Substitutions in an antibody Fv against ribosomal protein bL21

The target is large ribosomal subunit protein bL21, from unclassified Elusimicrobiota: MYAIVLIGNKQYKVSEGESILVDKLLKNDGEELVIESVLMINKESESIIGNPSIKNAKVIAEVTTQTKGPKVISFKRRRKKGYKKTRGHRTELTELKIKKIQVE

The starting Fv and first reference, numbered sequentially along each chain: VH: QVQLVQSGAEVKKPGASVKVSCKGSGYTFKSSFIHWVRQAPGQRLEWIGEINPRRGKAYYNQKFKGRVTLTVDISASTAYMELSSLRSEDTAVYYCARDASEYSSGGLLDVWGQGTLVTVSS VL: DVVMTQSPLSLPVTPGEPASISCRSSQSDFEENQLLTVNWYLQKPGQSPQLLIYGNLMRASGVPDRFSGSGSGTDFTLKISRVEAEDVGVYYCMQDWEGFYTFGQGTKVEIK

Predicted complex (target, then binder):
Amino acid sequence: MYAIVLIGNKQYKVSEGESILVDKLLKNDGEELVIESVLMINKESESIIGNPSIKNAKVIAEVTTQTKGPKVISFKRRRKKGYKKTRGHRTELTELKIKKIQVE
Amino acid sequence: QVQLVQSGAEVKKPGASVKVSCKGSGYTFKSSFIHWVRQAPGQRLEWIGEINPRRGKAYYNQKFKGRVTLTVDISASTAYMELSSLRSEDTAVYYCARDASEYSSGGLLDVWGQGTLVTVSS
Amino acid sequence: DVVMTQSPLSLPVTPGEPASISCRSSQSDFEENQLLTVNWYLQKPGQSPQLLIYGNLMRASGVPDRFSGSGSGTDFTLKISRVEAEDVGVYYCMQDWEGFYTFGQGTKVEIK
Repeated sequence: MYAIVLIGNKQYKVSEGESILVDKLLKNDGEELVIESVLMINKESESIIGNPSIKNAKVIAEVTTQTKGPKVISFKRRRKKGYKKTRGHRTELTELKIKKIQVE
Repeated sequence: QVQLVQSGAEVKKPGASVKVSCKGSGYTFKSSFIHWVRQAPGQRLEWIGEINPRRGKAYYNQKFKGRVTLTVDISASTAYMELSSLRSEDTAVYYCARDASEYSSGGLLDVWGQGTLVTVSS
Repeated sequence: DVVMTQSPLSLPVTPGEPASISCRSSQSDFEENQLLTVNWYLQKPGQSPQLLIYGNLMRASGVPDRFSGSGSGTDFTLKISRVEAEDVGVYYCMQDWEGFYTFGQGTKVEIK
């Protein structure tokens, strides 16, 4: 199961229990974030698709760290193409722990 | 009402510098990134850079090769863009814009200044 | 470098009819959990740009529901279901890729 969410102007694919890197949020470590712009929820063979967002859906996340992370989750991200995209500076990032994806 | 007001038009010679101001009002200035975007006559919008007012941290388009400096004065709720070593190609309208992204830089430029025409002529 | 390519560059329209503007990103690969998105801006004659659509499909505050956005992969579309006279101007798509912002060439929409 995963959801597509909007954080800032960017879309992210998220799953419960996953840690993701997003553009830096001006929040403190340990702060809870309620993401209400949920665009899609995929439940194995079934999808809930918003228009443009799903009413009453939310993703609960916790800010775990602030970093200028290396942009790559694993070294395998560079298998064929230049996926490491540093454009004159490293983007400041916030790590979020995805706690829950809920509808209603 | 949220508003960004820029300094007036400037005429400069090649090789000079220009500093454009952008004063914000009607919102908490330090809570939003300020972006700078220019538009040469008849050309597309071009991003120059952005600044996090809370930290004074700026990020730049590499095209300007260190010719641009972004700063803020929090107490005056004012952002500044200084462009040095001016060339005729730098003739453009320069805009500041507030980023409405929640606590981040997301390019949701919802409030724009009126623009500042900078003319570089020999 | 990311290049944003808009089509058409000029779009004469009749009021009341639909309009569609395409935008394509040269950035072809996704990284990690992030998907490609664009924002759409309208610059009316003699005015500063104004935000219309962000994150591909979200209307900015005060934007009429006749404006809608869509997109997937590297292809994005802005639609106006029924063009009004006040909709004339130049429409720009913009992409943020890792903190670098790139605008398309613009699409000039005008009443014919």

Every structure and binding outcome here is a computed prediction, not a measurement.

Q: Hypothetically, would heavy p.Arg55Glu, heavy p.Ser104Phe and light p.Phe100Asp leave this Fv worse at binding the target, or better?

A: Far worse, by prediction. In the reference, heavy Arg55 in CDR-H2 forms a salt bridge with target Glu92, while the other two positions make little contact. The variant has no reliable pose, but a glutamate facing another glutamate plausibly turns attraction into repulsion.

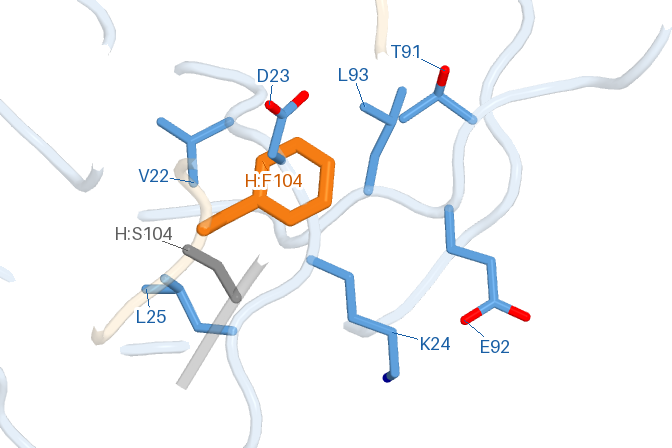
Heavy p.Ser104Phe on the reference pose near target Asp23, Lys24 and Leu25, with the old side chain gray, the new one orange and the target's residues blue. In every panel, a dashed line is a polar contact in that particular model; the text counts only contacts that most of the models share.

Q: What do heavy p.Gly106Tyr and light p.Asp96Thr do to target engagement?

A: They are predicted to weaken it. The backbone of heavy Gly106 in CDR-H3 hydrogen-bonds to target Asn9, and light Asp96 in CDR-L3 forms a salt bridge with target Lys10. Crowding by tyrosine or the missing charge could be responsible, though the new pose is uncertain.

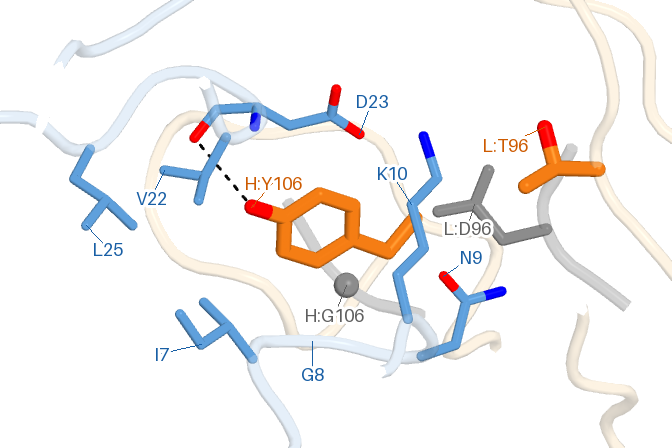
Heavy p.Gly106Tyr and light p.Asp96Thr beside target Asn9, Lys10 and Asp23.

Q: Which way does binding move with heavy p.Glu102Met, light p.Asp29Met and light p.Thr37Ser?

A: Downward, in the prediction. Only light Thr37 in CDR-L1 is well engaged beforehand, hydrogen-bonding to the backbone of target Asn9 and resting against target Lys10 and Gln11. Serine keeps the hydroxyl but lacks the methyl, which may cost packing; no dependable pose confirms this.

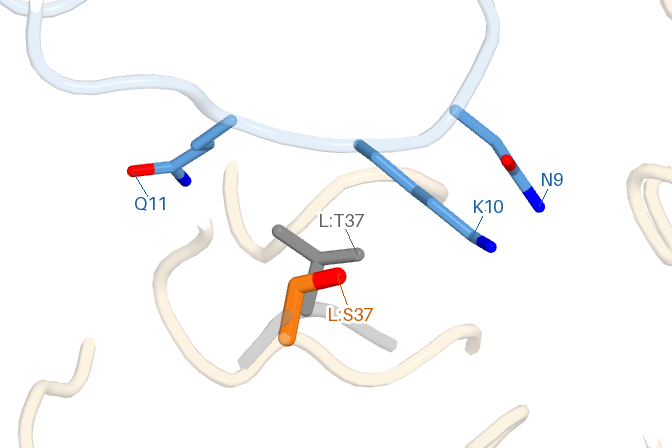
Light p.Thr37Ser with target Asn9, Lys10 and Gln11.

Q: Say we introduce light p.Asp96Asn and p.Phe100Pro. Gain, loss or no real change?

A: A predicted loss, with an unsettled pose. Asparagine is close to aspartate in shape but cannot form the salt bridge with target Lys10, suggesting that the charge matters. Light Phe100 has no steady contact here, although proline could distort CDR-L3.

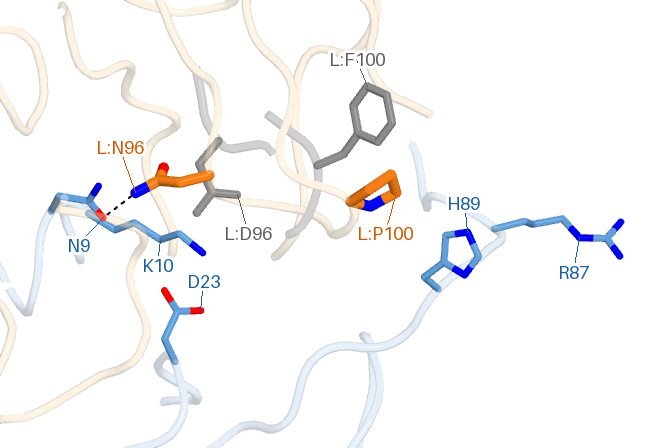
Light p.Asp96Asn and p.Phe100Pro near target Lys10, Arg87 and His89.

Q: With light p.Asp29Leu and p.Glu31Leu, is the complex more or less stable?

A: About equally stable, as modelled. Neither CDR-L1 residue does much at the interface beforehand. Light Leu31 now meets target Leu93 with no evident benefit, and light Leu29 finds no lasting partner. The starting design remains the reference.

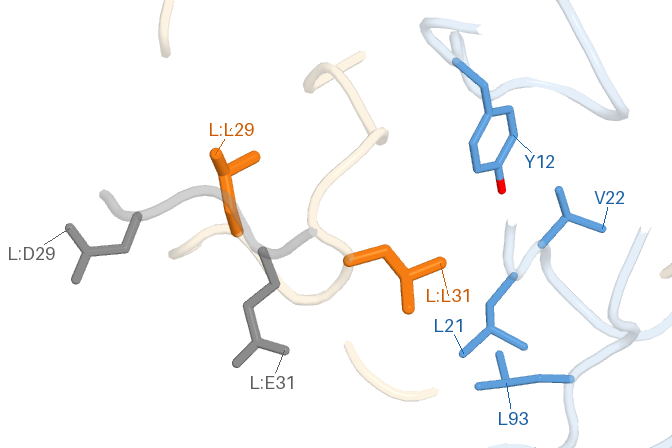
Light p.Asp29Leu and p.Glu31Leu near target Tyr12 and Leu93, with the old binder laid onto the new pose.

Q: Do heavy p.Gly106Gln and light p.Thr37His damage the interface?

A: Yes, predicted binding suffers badly. Both original residues are small and hydrogen-bond with target Asn9. The variant cannot be placed confidently, but the space around that target loop may be too tight for larger side chains.

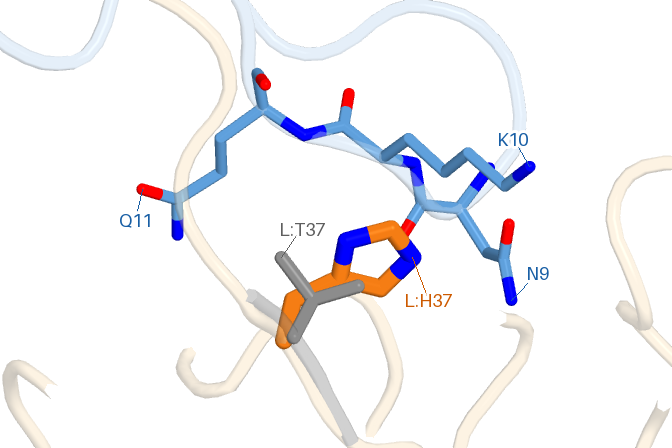
Light p.Thr37His on the reference pose, beside target Asn9, Lys10 and Gln11.

Q: Would light p.Glu31Tyr and p.Asn33Thr make this Fv a worse binder or a better one?

A: Worse, by prediction. Light Asn33 in CDR-L1 pairs backbones with target Lys13, hydrogen-bonds to target Glu18 and lies against target Ile20. Branched threonine may fit that network poorly, though the pose is unresolved and the tyrosine could contribute.

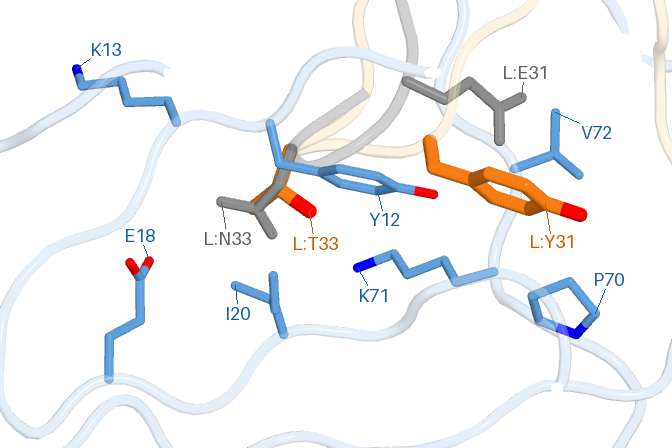
Light p.Glu31Tyr and p.Asn33Thr near target Lys13, Glu18 and Ile20.

Q: What follows for engagement from heavy p.Arg55Ala and light p.Gly55Glu?

A: Much weaker engagement is predicted, with no clear pose. Alanine cannot keep the salt bridge to target Glu92. Light Gly55 in CDR-L2 lies close enough for its backbone to hydrogen-bond to target Gln11, so glutamate may not fit.

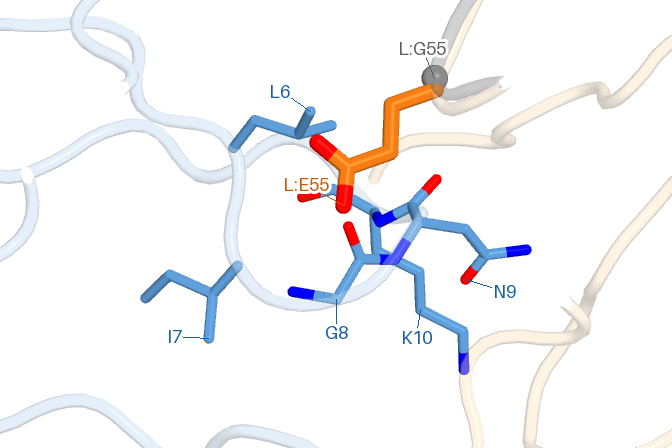
Light p.Gly55Glu on the reference pose, near target Leu6 through Lys10.

Q: Which way does binding move with heavy p.Gly107Gln, light p.Asn56Ser and light p.Glu98Tyr?

A: Sharply upward, in the prediction, and all three substitutions enter the reference. Light Glu98 in CDR-L3 rests against target Arg87; tyrosine keeps that contact and also reaches target Tyr83. The other two positions only graze the target, before and after.

The broad aromatic ring is a plausible cause, but this round does not isolate it. The pose also shifts: heavy Asn52 gains a hydrogen bond to target Glu92, heavy Tyr103 leaves target Leu25 and Lys27, and heavy Gly106 loses its bond to target Asn9.

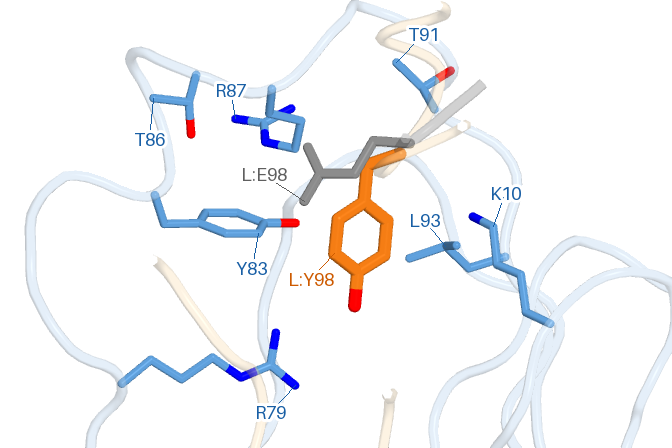
Light p.Glu98Tyr with target Tyr83, Thr86 and Arg87.

Q: Say we introduce light p.Asn39Glu, p.Gly55His and p.Asp96Ser. Gain, loss or no real change?

A: A large predicted loss. In the reference, these residues make polar contacts with target Asn9, Gln11 and Lys10, respectively. Disturbing all three probably undermines the hold on that segment, but the variant's own contacts cannot be read reliably.

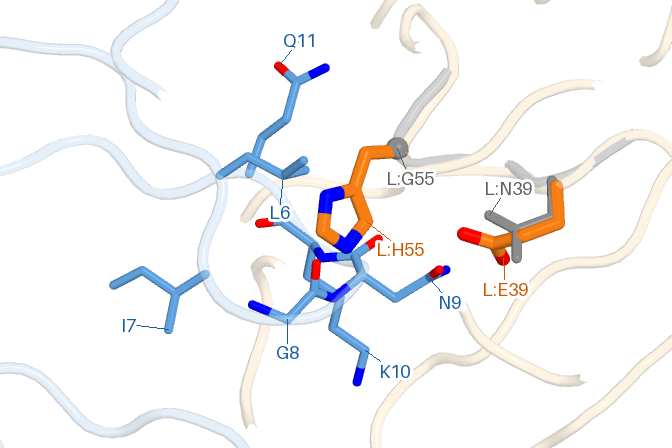
Light p.Gly55His and p.Asn39Glu on the reference pose, near target Leu6 through Gln11.

Q: With light p.Thr37Ala and p.Tyr98Val, is the complex more or less stable?

A: Far less stable, as modelled. Alanine bonds to target Asn9 through its backbone but gives up the packing against target Lys10 and Gln11. Valine keeps target Tyr83 but loses Arg87. As the pose shifts, light Asn33 loses target Glu18 and Ile20, and new heavy-chain contacts with target Leu26 apparently do not compensate.

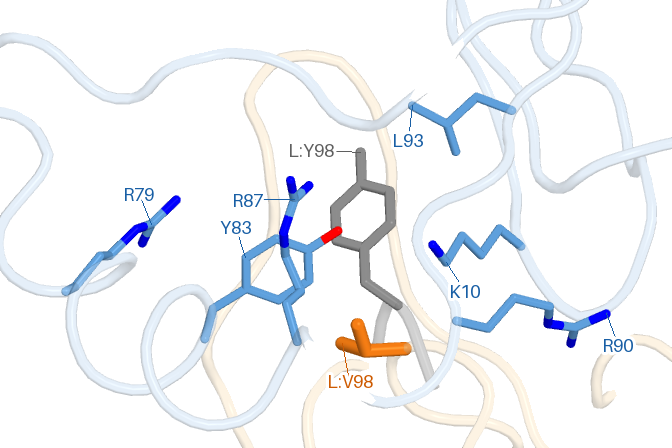
Light p.Tyr98Val beside target Tyr83 and Arg87.

Q: Do light p.Glu31Asn and p.Leu57Phe damage the interface?

A: Yes, predicted binding suffers greatly. Light Glu31, which had no steady partner when leucine was tolerated there, forms a salt bridge with target Arg79 in this reference, and asparagine loses it. Light Phe57 in CDR-L2 presses on target Gln11, which leucine only brushes. Either change could explain the drop.

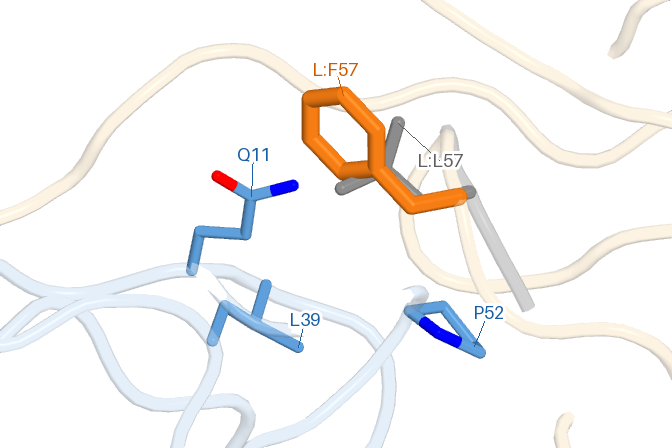
Light p.Leu57Phe with target Gln11, Leu39 and Pro52.

Q: Would heavy p.Tyr103Leu and light p.Met58Phe leave this Fv worse at binding the target, or better?

A: Better, by prediction, and both join the reference. Light Met58 in CDR-L2 contacts target Pro52, whereas phenylalanine spreads across target Leu6, Ser37, Leu39, Pro52 and Ser53, a largely hydrophobic patch that seems to suit a ring.

The heavy substitution may matter too. Heavy Leu103 eases away from target Leu26, which now pairs backbones with heavy Glu102. Meanwhile, heavy Asn52 and Tyr59 lose their hydrogen bonds to target Glu92.

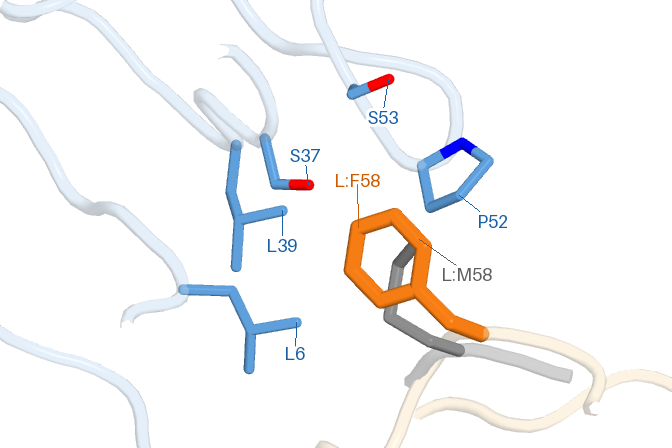
Light p.Met58Phe with target Leu6, Leu39 and Pro52.

Q: What do heavy p.Arg54Asn, light p.Thr37His and light p.Gly55Tyr do to engagement?

A: They are predicted to weaken it greatly. Heavy Arg54 leans on target Leu26 but sits near the like charge of target Lys24. Any relief from removing that charge may be outweighed by crowding two rings around target Gln11, though there is no firm pose to check.

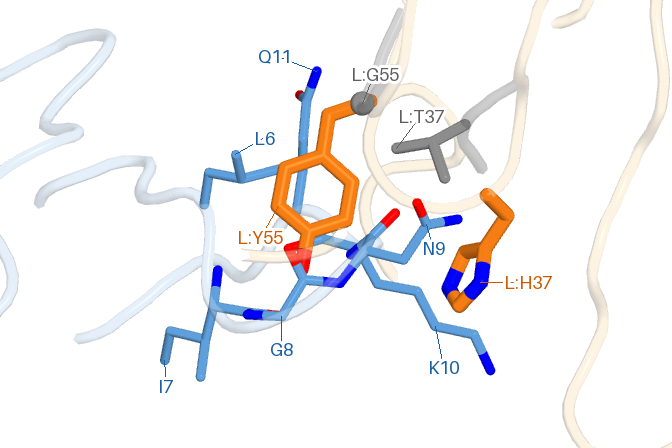
Light p.Gly55Tyr and p.Thr37His on the reference pose, near target Asn9, Lys10 and Gln11.

Q: Which way does binding move with light p.Leu57Tyr and p.Asp96Trp?

A: Steeply downward, in the prediction, leaving the pose uncertain. Tryptophan replaces the charged partner of target Lys10 with neutral bulk, and tyrosine may be too large where light Leu57 fits against target Leu39 and Pro52.

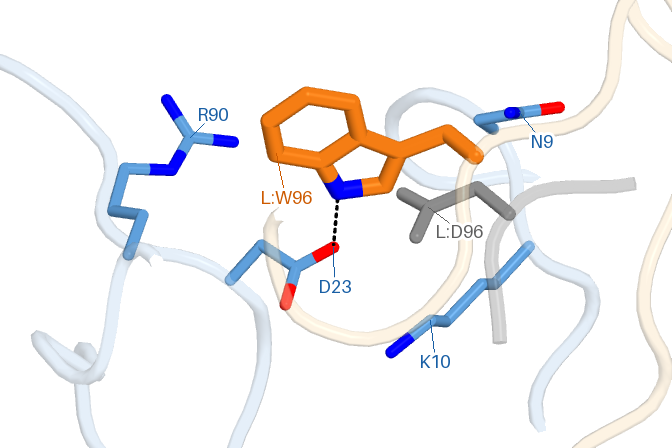
Light p.Asp96Trp beside target Asn9, Lys10 and Asp23.

Q: Say we introduce heavy p.Ser101Asp, light p.Gln34Asp and light p.Ser56Gly. Gain, loss or no real change?

A: A large predicted loss. Light Gln34 hydrogen-bonds to target Lys10 and lies against target Tyr12, contacts that the shorter aspartate may not reach. Both serines hardly touch the target, and without a trustworthy pose their part is unexplained.

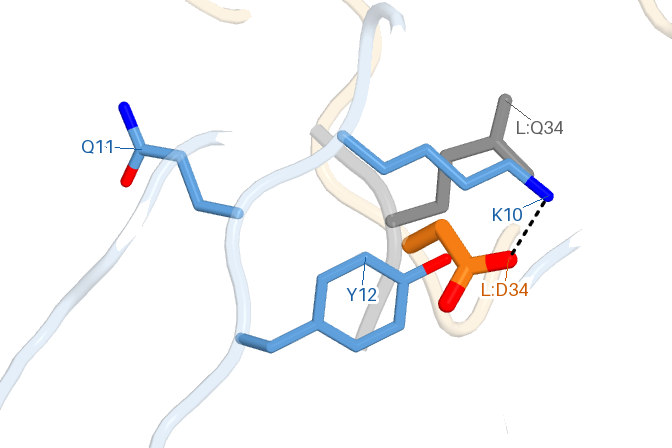
Light p.Gln34Asp with target Lys10, Gln11 and Tyr12.

Q: With heavy p.Leu103Trp, light p.Asn33Glu and light p.Phe58Asp, is the complex more or less stable?

A: Far less stable, as modelled, with no convincing pose. Judging from the reference, light Glu33 would face the like charge of target Glu18, and light Asp58 would put a charge on the hydrophobic patch. The tryptophan's role is unclear.

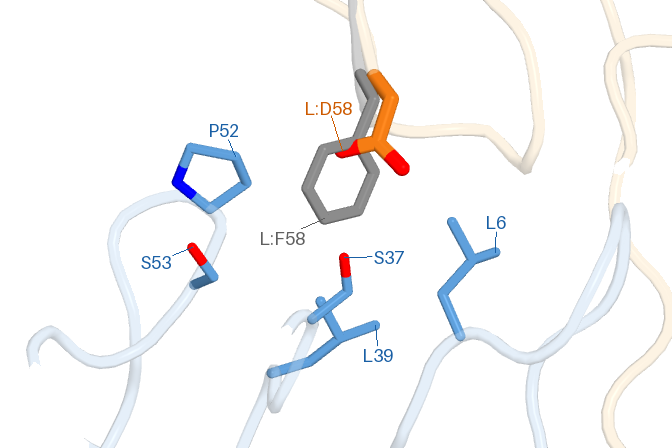
Light p.Phe58Asp on the reference pose, near target Leu6, Leu39 and Pro52.

The best design overall, predicted to bind far better than the start, carries heavy p.Tyr103Leu and p.Gly107Gln with light p.Asn56Ser, p.Met58Phe and p.Glu98Tyr. Confidence in its modelled interface is moderate.

Its sequence: VH: QVQLVQSGAEVKKPGASVKVSCKGSGYTFKSSFIHWVRQAPGQRLEWIGEINPRRGKAYYNQKFKGRVTLTVDISASTAYMELSSLRSEDTAVYYCARDASELSSGQLLDVWGQGTLVTVSS VL: DVVMTQSPLSLPVTPGEPASISCRSSQSDFEENQLLTVNWYLQKPGQSPQLLIYGSLFRASGVPDRFSGSGSGTDFTLKISRVEAEDVGVYYCMQDWYGFYTFGQGTKVEIK

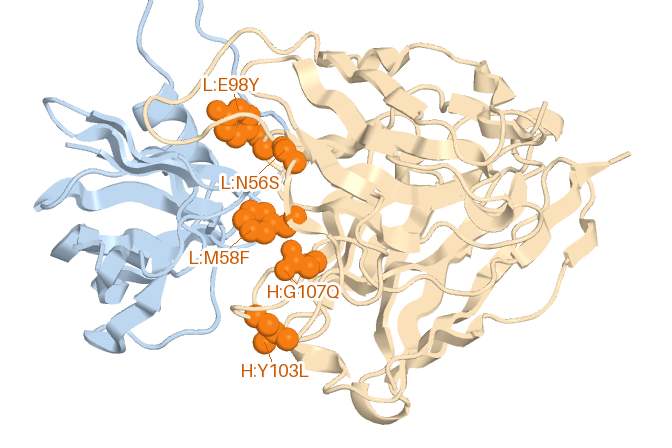
The whole final complex, with the target pale blue, the binder pale orange and side chains that differ from the start as orange spheres.

The predictions favor a close, polar fit along target Asn9 to Lys13. On the light chain, that means asparagine at 33, glutamine at 34, threonine at 37, glycine at 55 and a negatively charged aspartate at 96 facing target Lys10. Around this core, they favor aromatic side chains at light 58, over target Leu6, Leu39 and Pro52, and at light 98, although the latter's contacts with target Tyr83 and Arg87 do not persist in the final model. They also favor a positive heavy Arg55 opposite target Glu92.

They disfavor enlarging or trimming light Thr37, adding bulk at light Gly55 or heavy Gly106, neutralizing light Asp96, placing a ring at light 57, and putting acids at light 33, 34 or 58. Because every round combines substitutions, each of these preferences is an inference, best supported where several rounds agree.